Researcher: A methionine in a loop between two helices marks this site on Spo0E, a sporulation protein from Bacillota.

The target sequence is: MKTSNCSTHTTSNEAQILYARITKVKAELHELVKNLGMVHELTVAKSQELDVVVNEYMTHKNQL

The starting 90-residue minibinder is: SFMAGFSPLEKRAMKIFITAMEGYKDSSDDEIFDMFLKQAKNGDNHVIKLFIKGMLGVSLNSEKEVIEYLKNNKKEVVKAIREMVKEYAI

Predicted starting complex, target first:
Amino acid sequence: MKTSNCSTHTTSNEAQILYARITKVKAELHELVKNLGMVHELTVAKSQELDVVVNEYMTHKNQL
Amino acid sequence: SFMAGFSPLEKRAMKIFITAMEGYKDSSDDEIFDMFLKQAKNGDNHVIKLFIKGMLGVSLNSEKEVIEYLKNNKKEVVKAIREMVKEYAI
């Protein structure tokens, strides 16, 4: 398969950016659980945000 | 799946629990177990009961039953936590 440096590099950078966002959102979720508990509306909202970022990451990863 | 039969609210609570437990993936078995035991003793054991029912198939009805189960089944509980994180966490 012929590779393009721009295409491969761009895809890898996007996955790295999304992975970093997942890590950040997980850390924020952990703090919300600690401070407010698992059922608090802010904790639930952060968990839903994590779902969105994970779905984007998996979509980009699978398109490679 | 282990969450079959959970309400939408229970499924969300379990997802949050899974992500929180992923934060302990590098922790020792003793550290994970001690955190679980402390949470159960503080009376916040609803999610622990859901976890035990879903992953281990055991229904527990009181804080005392949860604490006793954890103490008697530490190895299996910690293994189930790690398997849950591996299969369901990101």
């Amino acid at each position: 398969m012929k590779t393009s440096n721009c295409s491969t590099h761009t895809t890898s950078n996007e996955a790295q950016i999304l992975y970093a966002r997942i890590t950040k959102v997980k850390a924020e979720l952990h703090e919300l659980v600690k401070n407010l508990g698992m059922v608090h509306e802010l904790t639930v909202a952060k968990s839903q945000e994590l779902d969105v970022v994970v779905n984007e990451y998996m979509t980009h990863k699978n398109q490679l | 799946s282990f969450m079959a039969g959970f309400s939408p609210l229970e499924k969300r609570a379990m997802k949050i629990f899974i992500t929180a437990m992923e934060g302990y993936k590098d922790s020792s078995d003793d550290e994970i177990f001690d955190m679980f035991l402390k949470q159960a003793k503080n009376g916040d054991n609803h999610v622990i009961k859901l976890f035990i029912k879903g992953m281990l198939g055991v229904s527990l009805n009181s804080e005392k039953e949860v604490i006793e189960y954890l103490k008697n089944n530490k190895k299996e509980v910690v293994k189930a936590i790690r398997e849950m994180v591996k299969e369901y966490a990101i």

Modeller: That is the target's Met38, which the binder meets with Ile16, Phe17 and Val47. All structures and outcomes here are computed, with no binding measured. Each design is compared with the template, meaning the best design so far.

Researcher: Is it true that Tyr24→Met with Asp44→Ala would leave binding unaffected?

Modeller: No, predicted binding rises, and this becomes the template. In binder helix 1, Met24 rests against target His30, which tyrosine only grazes. Loop residue Ala44 reaches target Met38, whereas aspartate has no steady contact. Binder helix 2 also gains contacts with target Val33 and Lys34. Better nonpolar packing may explain it, but neither replacement can be credited alone.

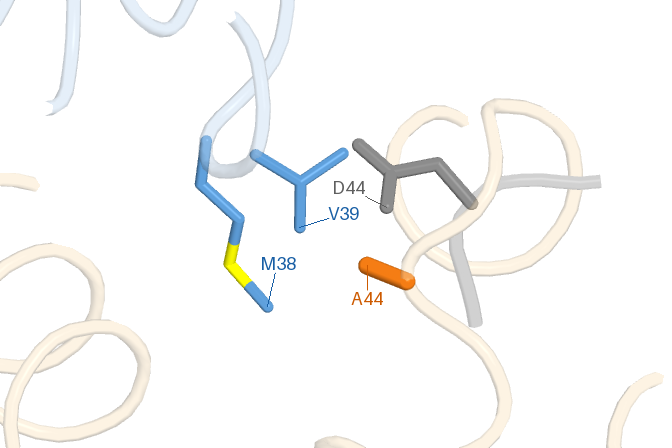
Asp44→Ala near target Met38 and Val39, with the old binder overlaid on the new pose, the old side chain gray, the new orange and target residues blue. These views use one predicted model apiece and draw its polar contacts as dashes; some don't hold up in repeat predictions, and the text doesn't count them.

Researcher: Is the Met35→Tyr design a weaker or stronger partner?

Modeller: Much weaker, the prediction suggests. Methionine in binder helix 2 lies against target Lys34, while tyrosine merely brushes Val33. Binder Lys38 and Gln39 each lose a hydrogen bond to the target backbone, so the rigid ring probably fits poorly.

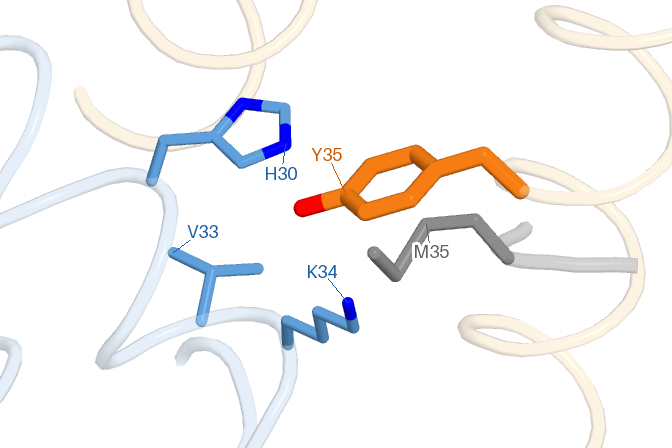
Met35→Tyr beside target His30, Val33 and Lys34.

Researcher: Is Gln39→Asn going to bind worse?

Modeller: Yes, worse, as modelled. This helix 2 position keeps its packing and hydrogen bond with target Met38 but loses the bond to Val33's backbone, and binder Ala44 leaves Met38. The shorter amide probably cannot span both backbone sites.

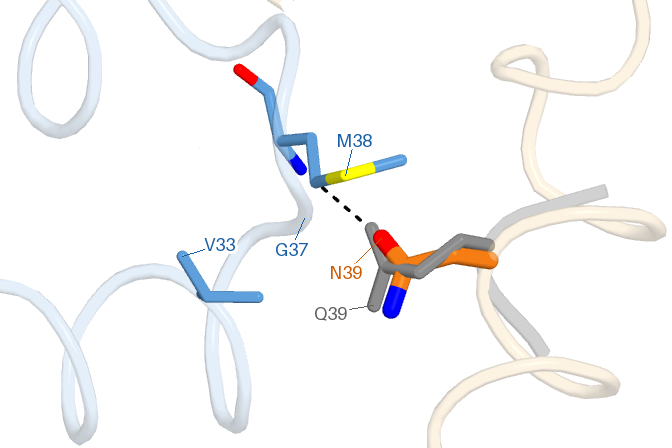
Gln39→Asn beside target Val33, Gly37 and Met38.

Researcher: What happens when the binder carries Ala20→Glu and Ala44→Gly?

Modeller: Predicted binding stays level, so the template stands. Glu20 in helix 1 still touches target Val33 and hydrogen-bonds to His30. However, binder Met24 loses His30, and Gly44, lacking a methyl group, hardly reaches target Met38. Gains and losses may cancel.

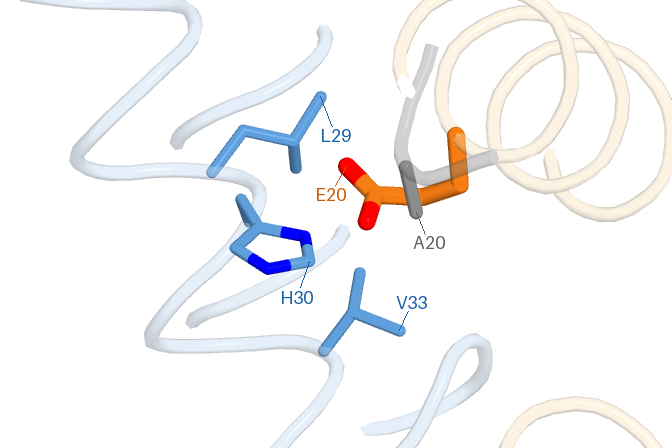
Ala20→Glu beside target Leu29, His30 and Val33.

Researcher: Relative to the template, is Arg12→Lys with Glu22→Thr tighter or looser?

Modeller: Neither; computed affinity is similar, and the pair is not kept. These helix 1 positions give up salt bridges to target Asp51 and Lys26 respectively, and Lys12 only skims target Val44 and Gln48. New contacts, from binder Ala13 to target Met38 and binder Met35 to target His30, may compensate.

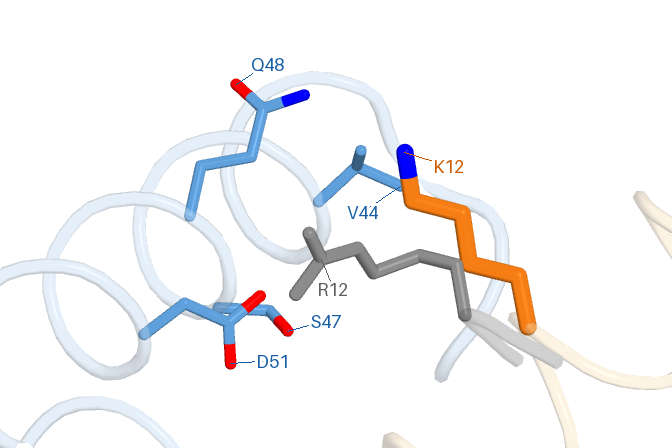
Arg12→Lys beside target Val44, Ser47, Gln48 and Asp51.

Researcher: Is Ala13→Leu tolerated without loss of affinity?

Modeller: Yes, predicted affinity even improves, and leucine joins the template. Alanine in helix 1 scarcely reaches target Met38, whereas leucine covers both Met38 and Val39, probably burying more of this hydrophobic loop.

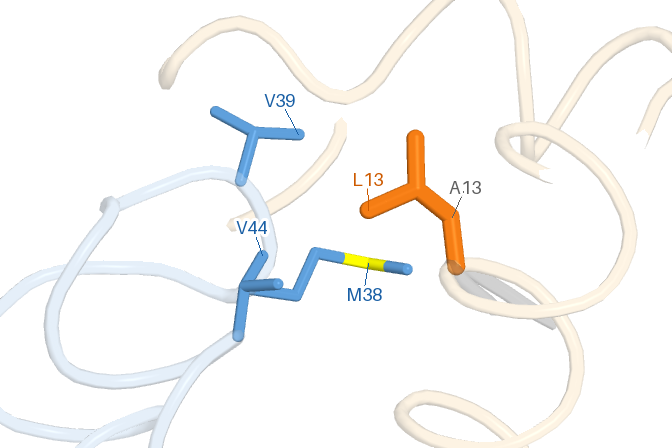
Ala13→Leu beside target Met38, Val39 and Val44.

Researcher: Is it true that Phe36→Ala would leave binding unaffected?

Modeller: No, modelled binding rises, and this is carried forward too. Neither side chain at this helix 2 position touches the target steadily, so the contacts do not explain the gain.

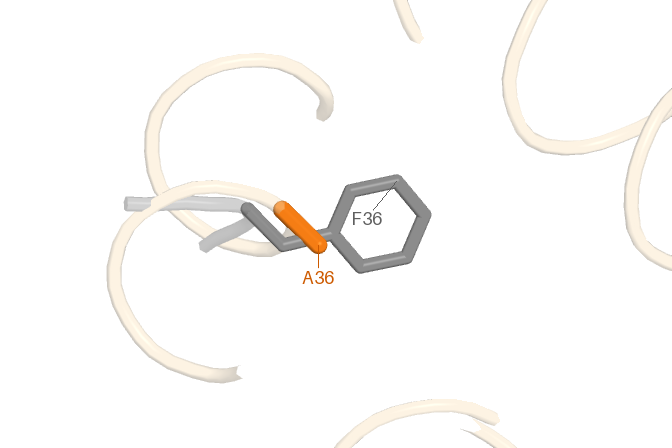
Phe36→Ala, with no target residue near enough to draw.

Researcher: Does Thr19→Tyr with Gln39→Phe make a weaker or stronger partner?

Modeller: Weaker, by prediction. Tyr19 in helix 1 keeps target Lys26 and Leu29 and adds Leu50 and His30, but Phe39 cannot make glutamine's hydrogen bond to the target's Met38 backbone. Binder Ala20, Met24 and Met35 also lose contacts. The added bulk may unsettle the fit, though either ring could be responsible.

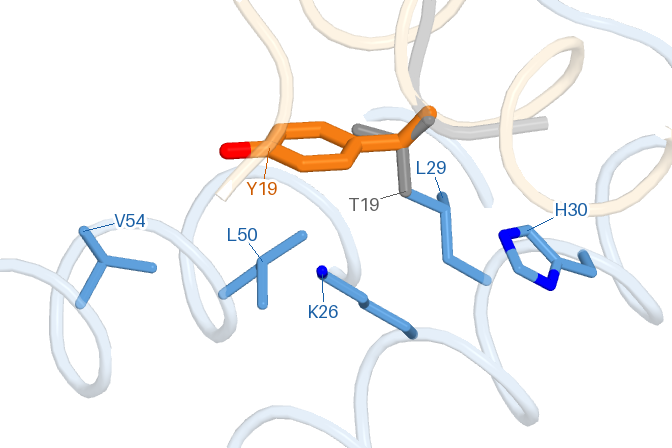
Thr19→Tyr beside target Lys26, Leu29, His30, Leu50 and Val54.

Researcher: Is Gly23→Ala with Asn45→Ala going to bind worse?

Modeller: No, it is expected to bind about equally, and the template stays. Ala23 in helix 1 meets target His30 more fully than glycine does, but the backbone of binder Ala20 loses its hydrogen bond to that histidine, perhaps an even trade. Position 45 in helix 3 makes no steady contact either way.

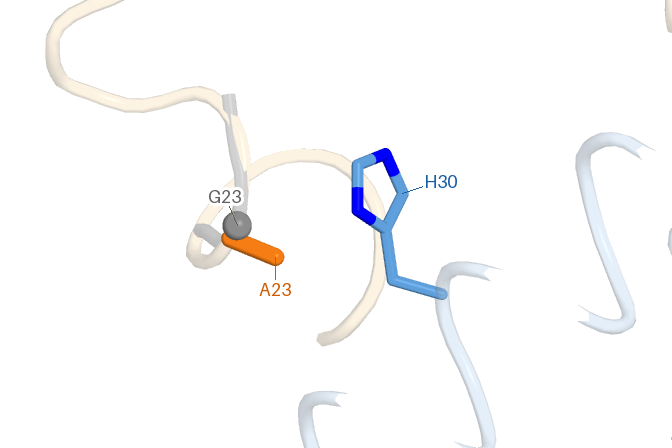
Gly23→Ala beside target His30.

Researcher: What happens to binding with Ile16→Tyr and Phe17→Val?

Modeller: It is predicted to deteriorate sharply. In the template's helix 1, Ile16 nestles among target Met38, Thr43, Val44 and Ser47, and Phe17 leans on Met38. The new design cannot be placed reliably, so crowding by tyrosine or lost coverage with valine is only conjecture.

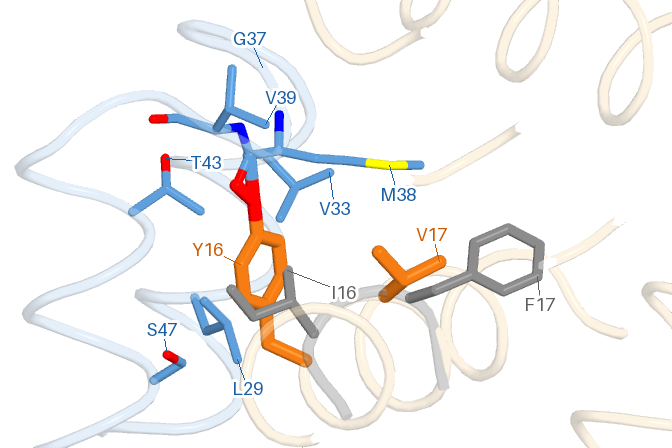
Ile16→Tyr and Phe17→Val with target residues including Met38, Thr43 and Ser47.

Researcher: Against the template, is Ala20→Lys with Gln39→Leu tighter or looser?

Modeller: Far looser, as computed. Lys20 touches target His30 and Val33 but lacks the backbone hydrogen bond alanine makes to His30. Leu39 touches target Met38 without bonding to its backbone. Binder Met24, Met35 and Lys38 lose contacts too. Lost polar anchoring is a plausible cause, but the replacements' effects cannot be separated.

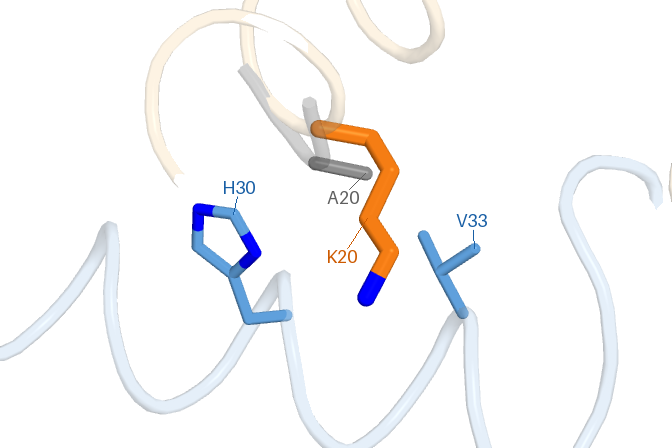
Ala20→Lys beside target His30 and Val33.

Researcher: Is Met35→Phe tolerated without loss of affinity?

Modeller: No, predicted affinity falls. The ring settles on target Val33 instead of Lys34, and binder Lys38 loses its hydrogen bond to Lys34's backbone. Phenylalanine lacks tyrosine's hydroxyl, which suggests the ring itself suits this spot less than a flexible chain.

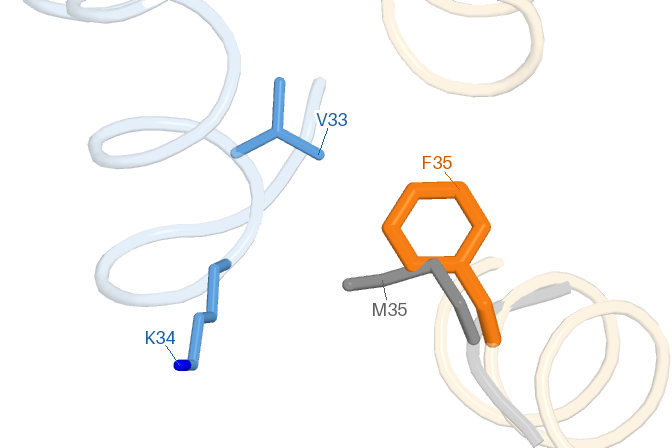
Met35→Phe beside target Val33 and Lys34.

Researcher: Is it true that Ile16→Asn would leave binding unaffected?

Modeller: No, modelled binding drops steeply. Asparagine hydrogen-bonds to target Ser47 and the Met38 backbone, but isoleucine's packing disappears, as does the salt bridge from binder Lys15 to target Asp51. The new bonds apparently cannot repay the lost hydrophobic burial.

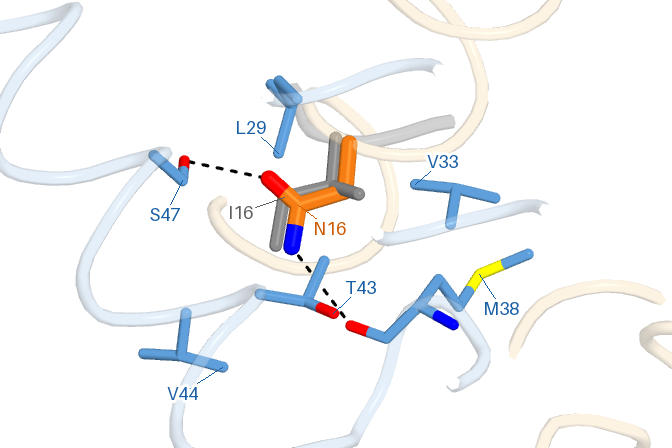
Ile16→Asn with target residues including Met38, Thr43, Val44 and Ser47.

Researcher: Is Leu13→His with Ile90→Leu a weaker or stronger partner?

Modeller: Apparently neither, in the prediction, and the template is unchanged. His13 keeps target Val39 but loses Met38. At the binder's tail, Leu90 keeps target Val54 but loses a backbone hydrogen bond to Lys26. The contacts do not show why these losses cost so little.

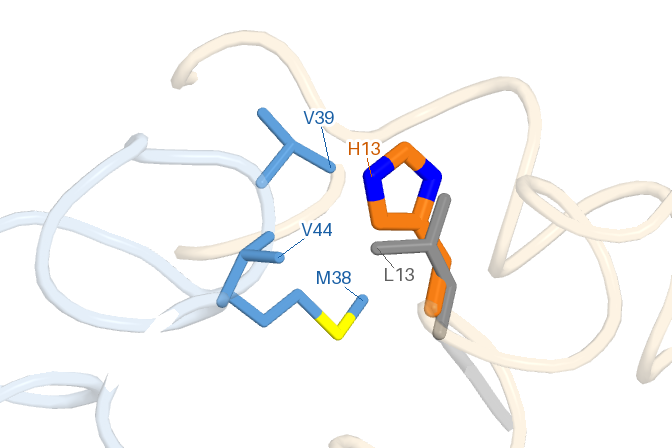
Leu13→His beside target Met38, Val39 and Val44.

Researcher: Is Arg12→Tyr going to bind worse?

Modeller: Yes, far worse, by prediction. Tyrosine touches target Ser47 and Gln48 and bonds to the latter's backbone, but loses arginine's Val44 packing, Ser47 hydrogen bonds and Asp51 salt bridge. The Lys12 design also lacks that bridge yet holds level, so positive charge or flexibility may matter more than the bridge itself.

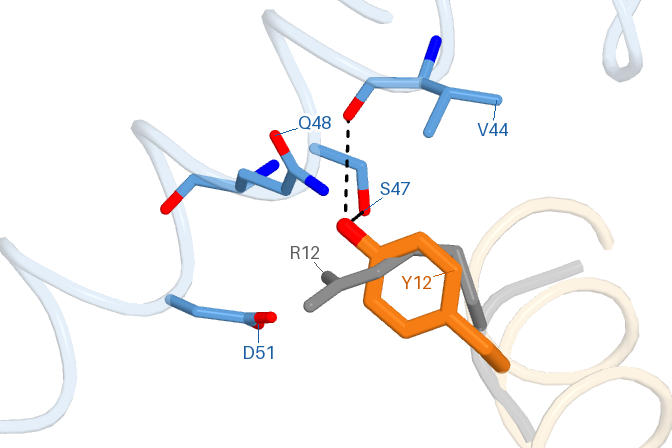
Arg12→Tyr beside target Val44, Ser47, Gln48 and Asp51.

Researcher: What happens when the current template carries Met35→Tyr?

Modeller: Predicted binding deteriorates greatly, as on the earlier template. Tyrosine trades target Lys34 for Val33, while binder Ala20 and Met24 lose their hold on target His30, and Ala20 on Val33. The ring probably displaces its neighbours.

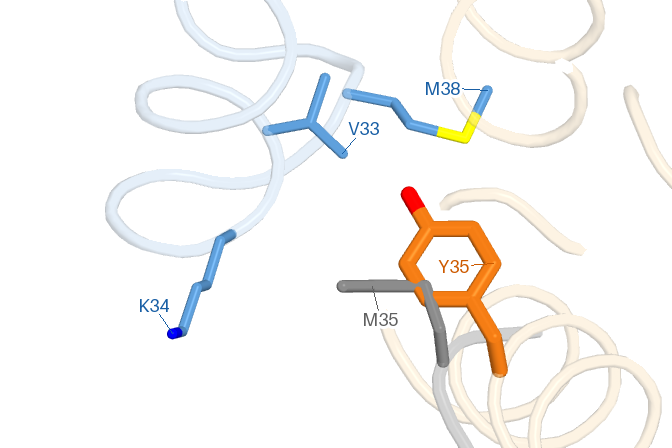
Met35→Tyr beside target Val33, Lys34 and Met38.

Researcher: Which design is best overall?

Modeller: The one carrying Ala13→Leu, Tyr24→Met, Phe36→Ala and Asp44→Ala. It is predicted to bind far better than the start, with a confidently modelled interface.

Its sequence is: SFMAGFSPLEKRLMKIFITAMEGMKDSSDDEIFDMALKQAKNGANHVIKLFIKGMLGVSLNSEKEVIEYLKNNKKEVVKAIREMVKEYAI

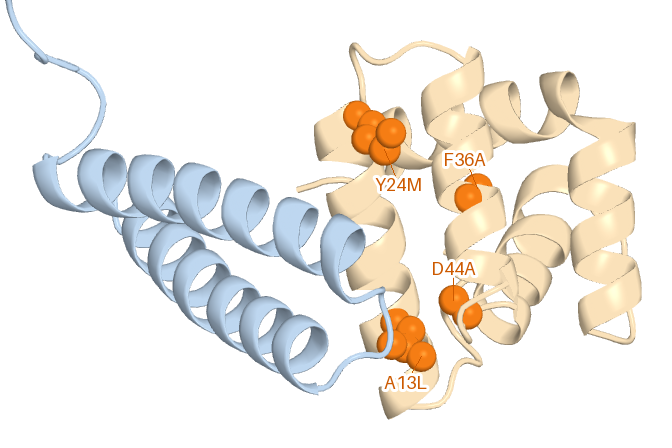
The whole final complex, with the target pale blue, the binder pale orange and side chains that differ from the start as orange spheres.

Researcher: What does this target want from a binder?

Modeller: The predictions favor a nonpolar surround for target Met38, supplied by binder Leu13, Ile16, Phe17, Ala44 and Val47. Along the target's His30 to Lys34 stretch, they favor flexible methionines at binder positions 24 and 35, with binder Lys38 and Gln39 hydrogen-bonding to the nearby target backbone. Near target Asp51, a long, positive side chain seems to suit binder position 12, alongside Lys15. Off the interface, alanine is preferred to phenylalanine at position 36.

They argue against aromatic rings at binder position 35, tyrosine at 12, and asparagine at 16 or 39. Every design that replaces Ile16, Met35 or Gln39 is predicted to bind worse, though some carry a second replacement, so those three are the first to preserve.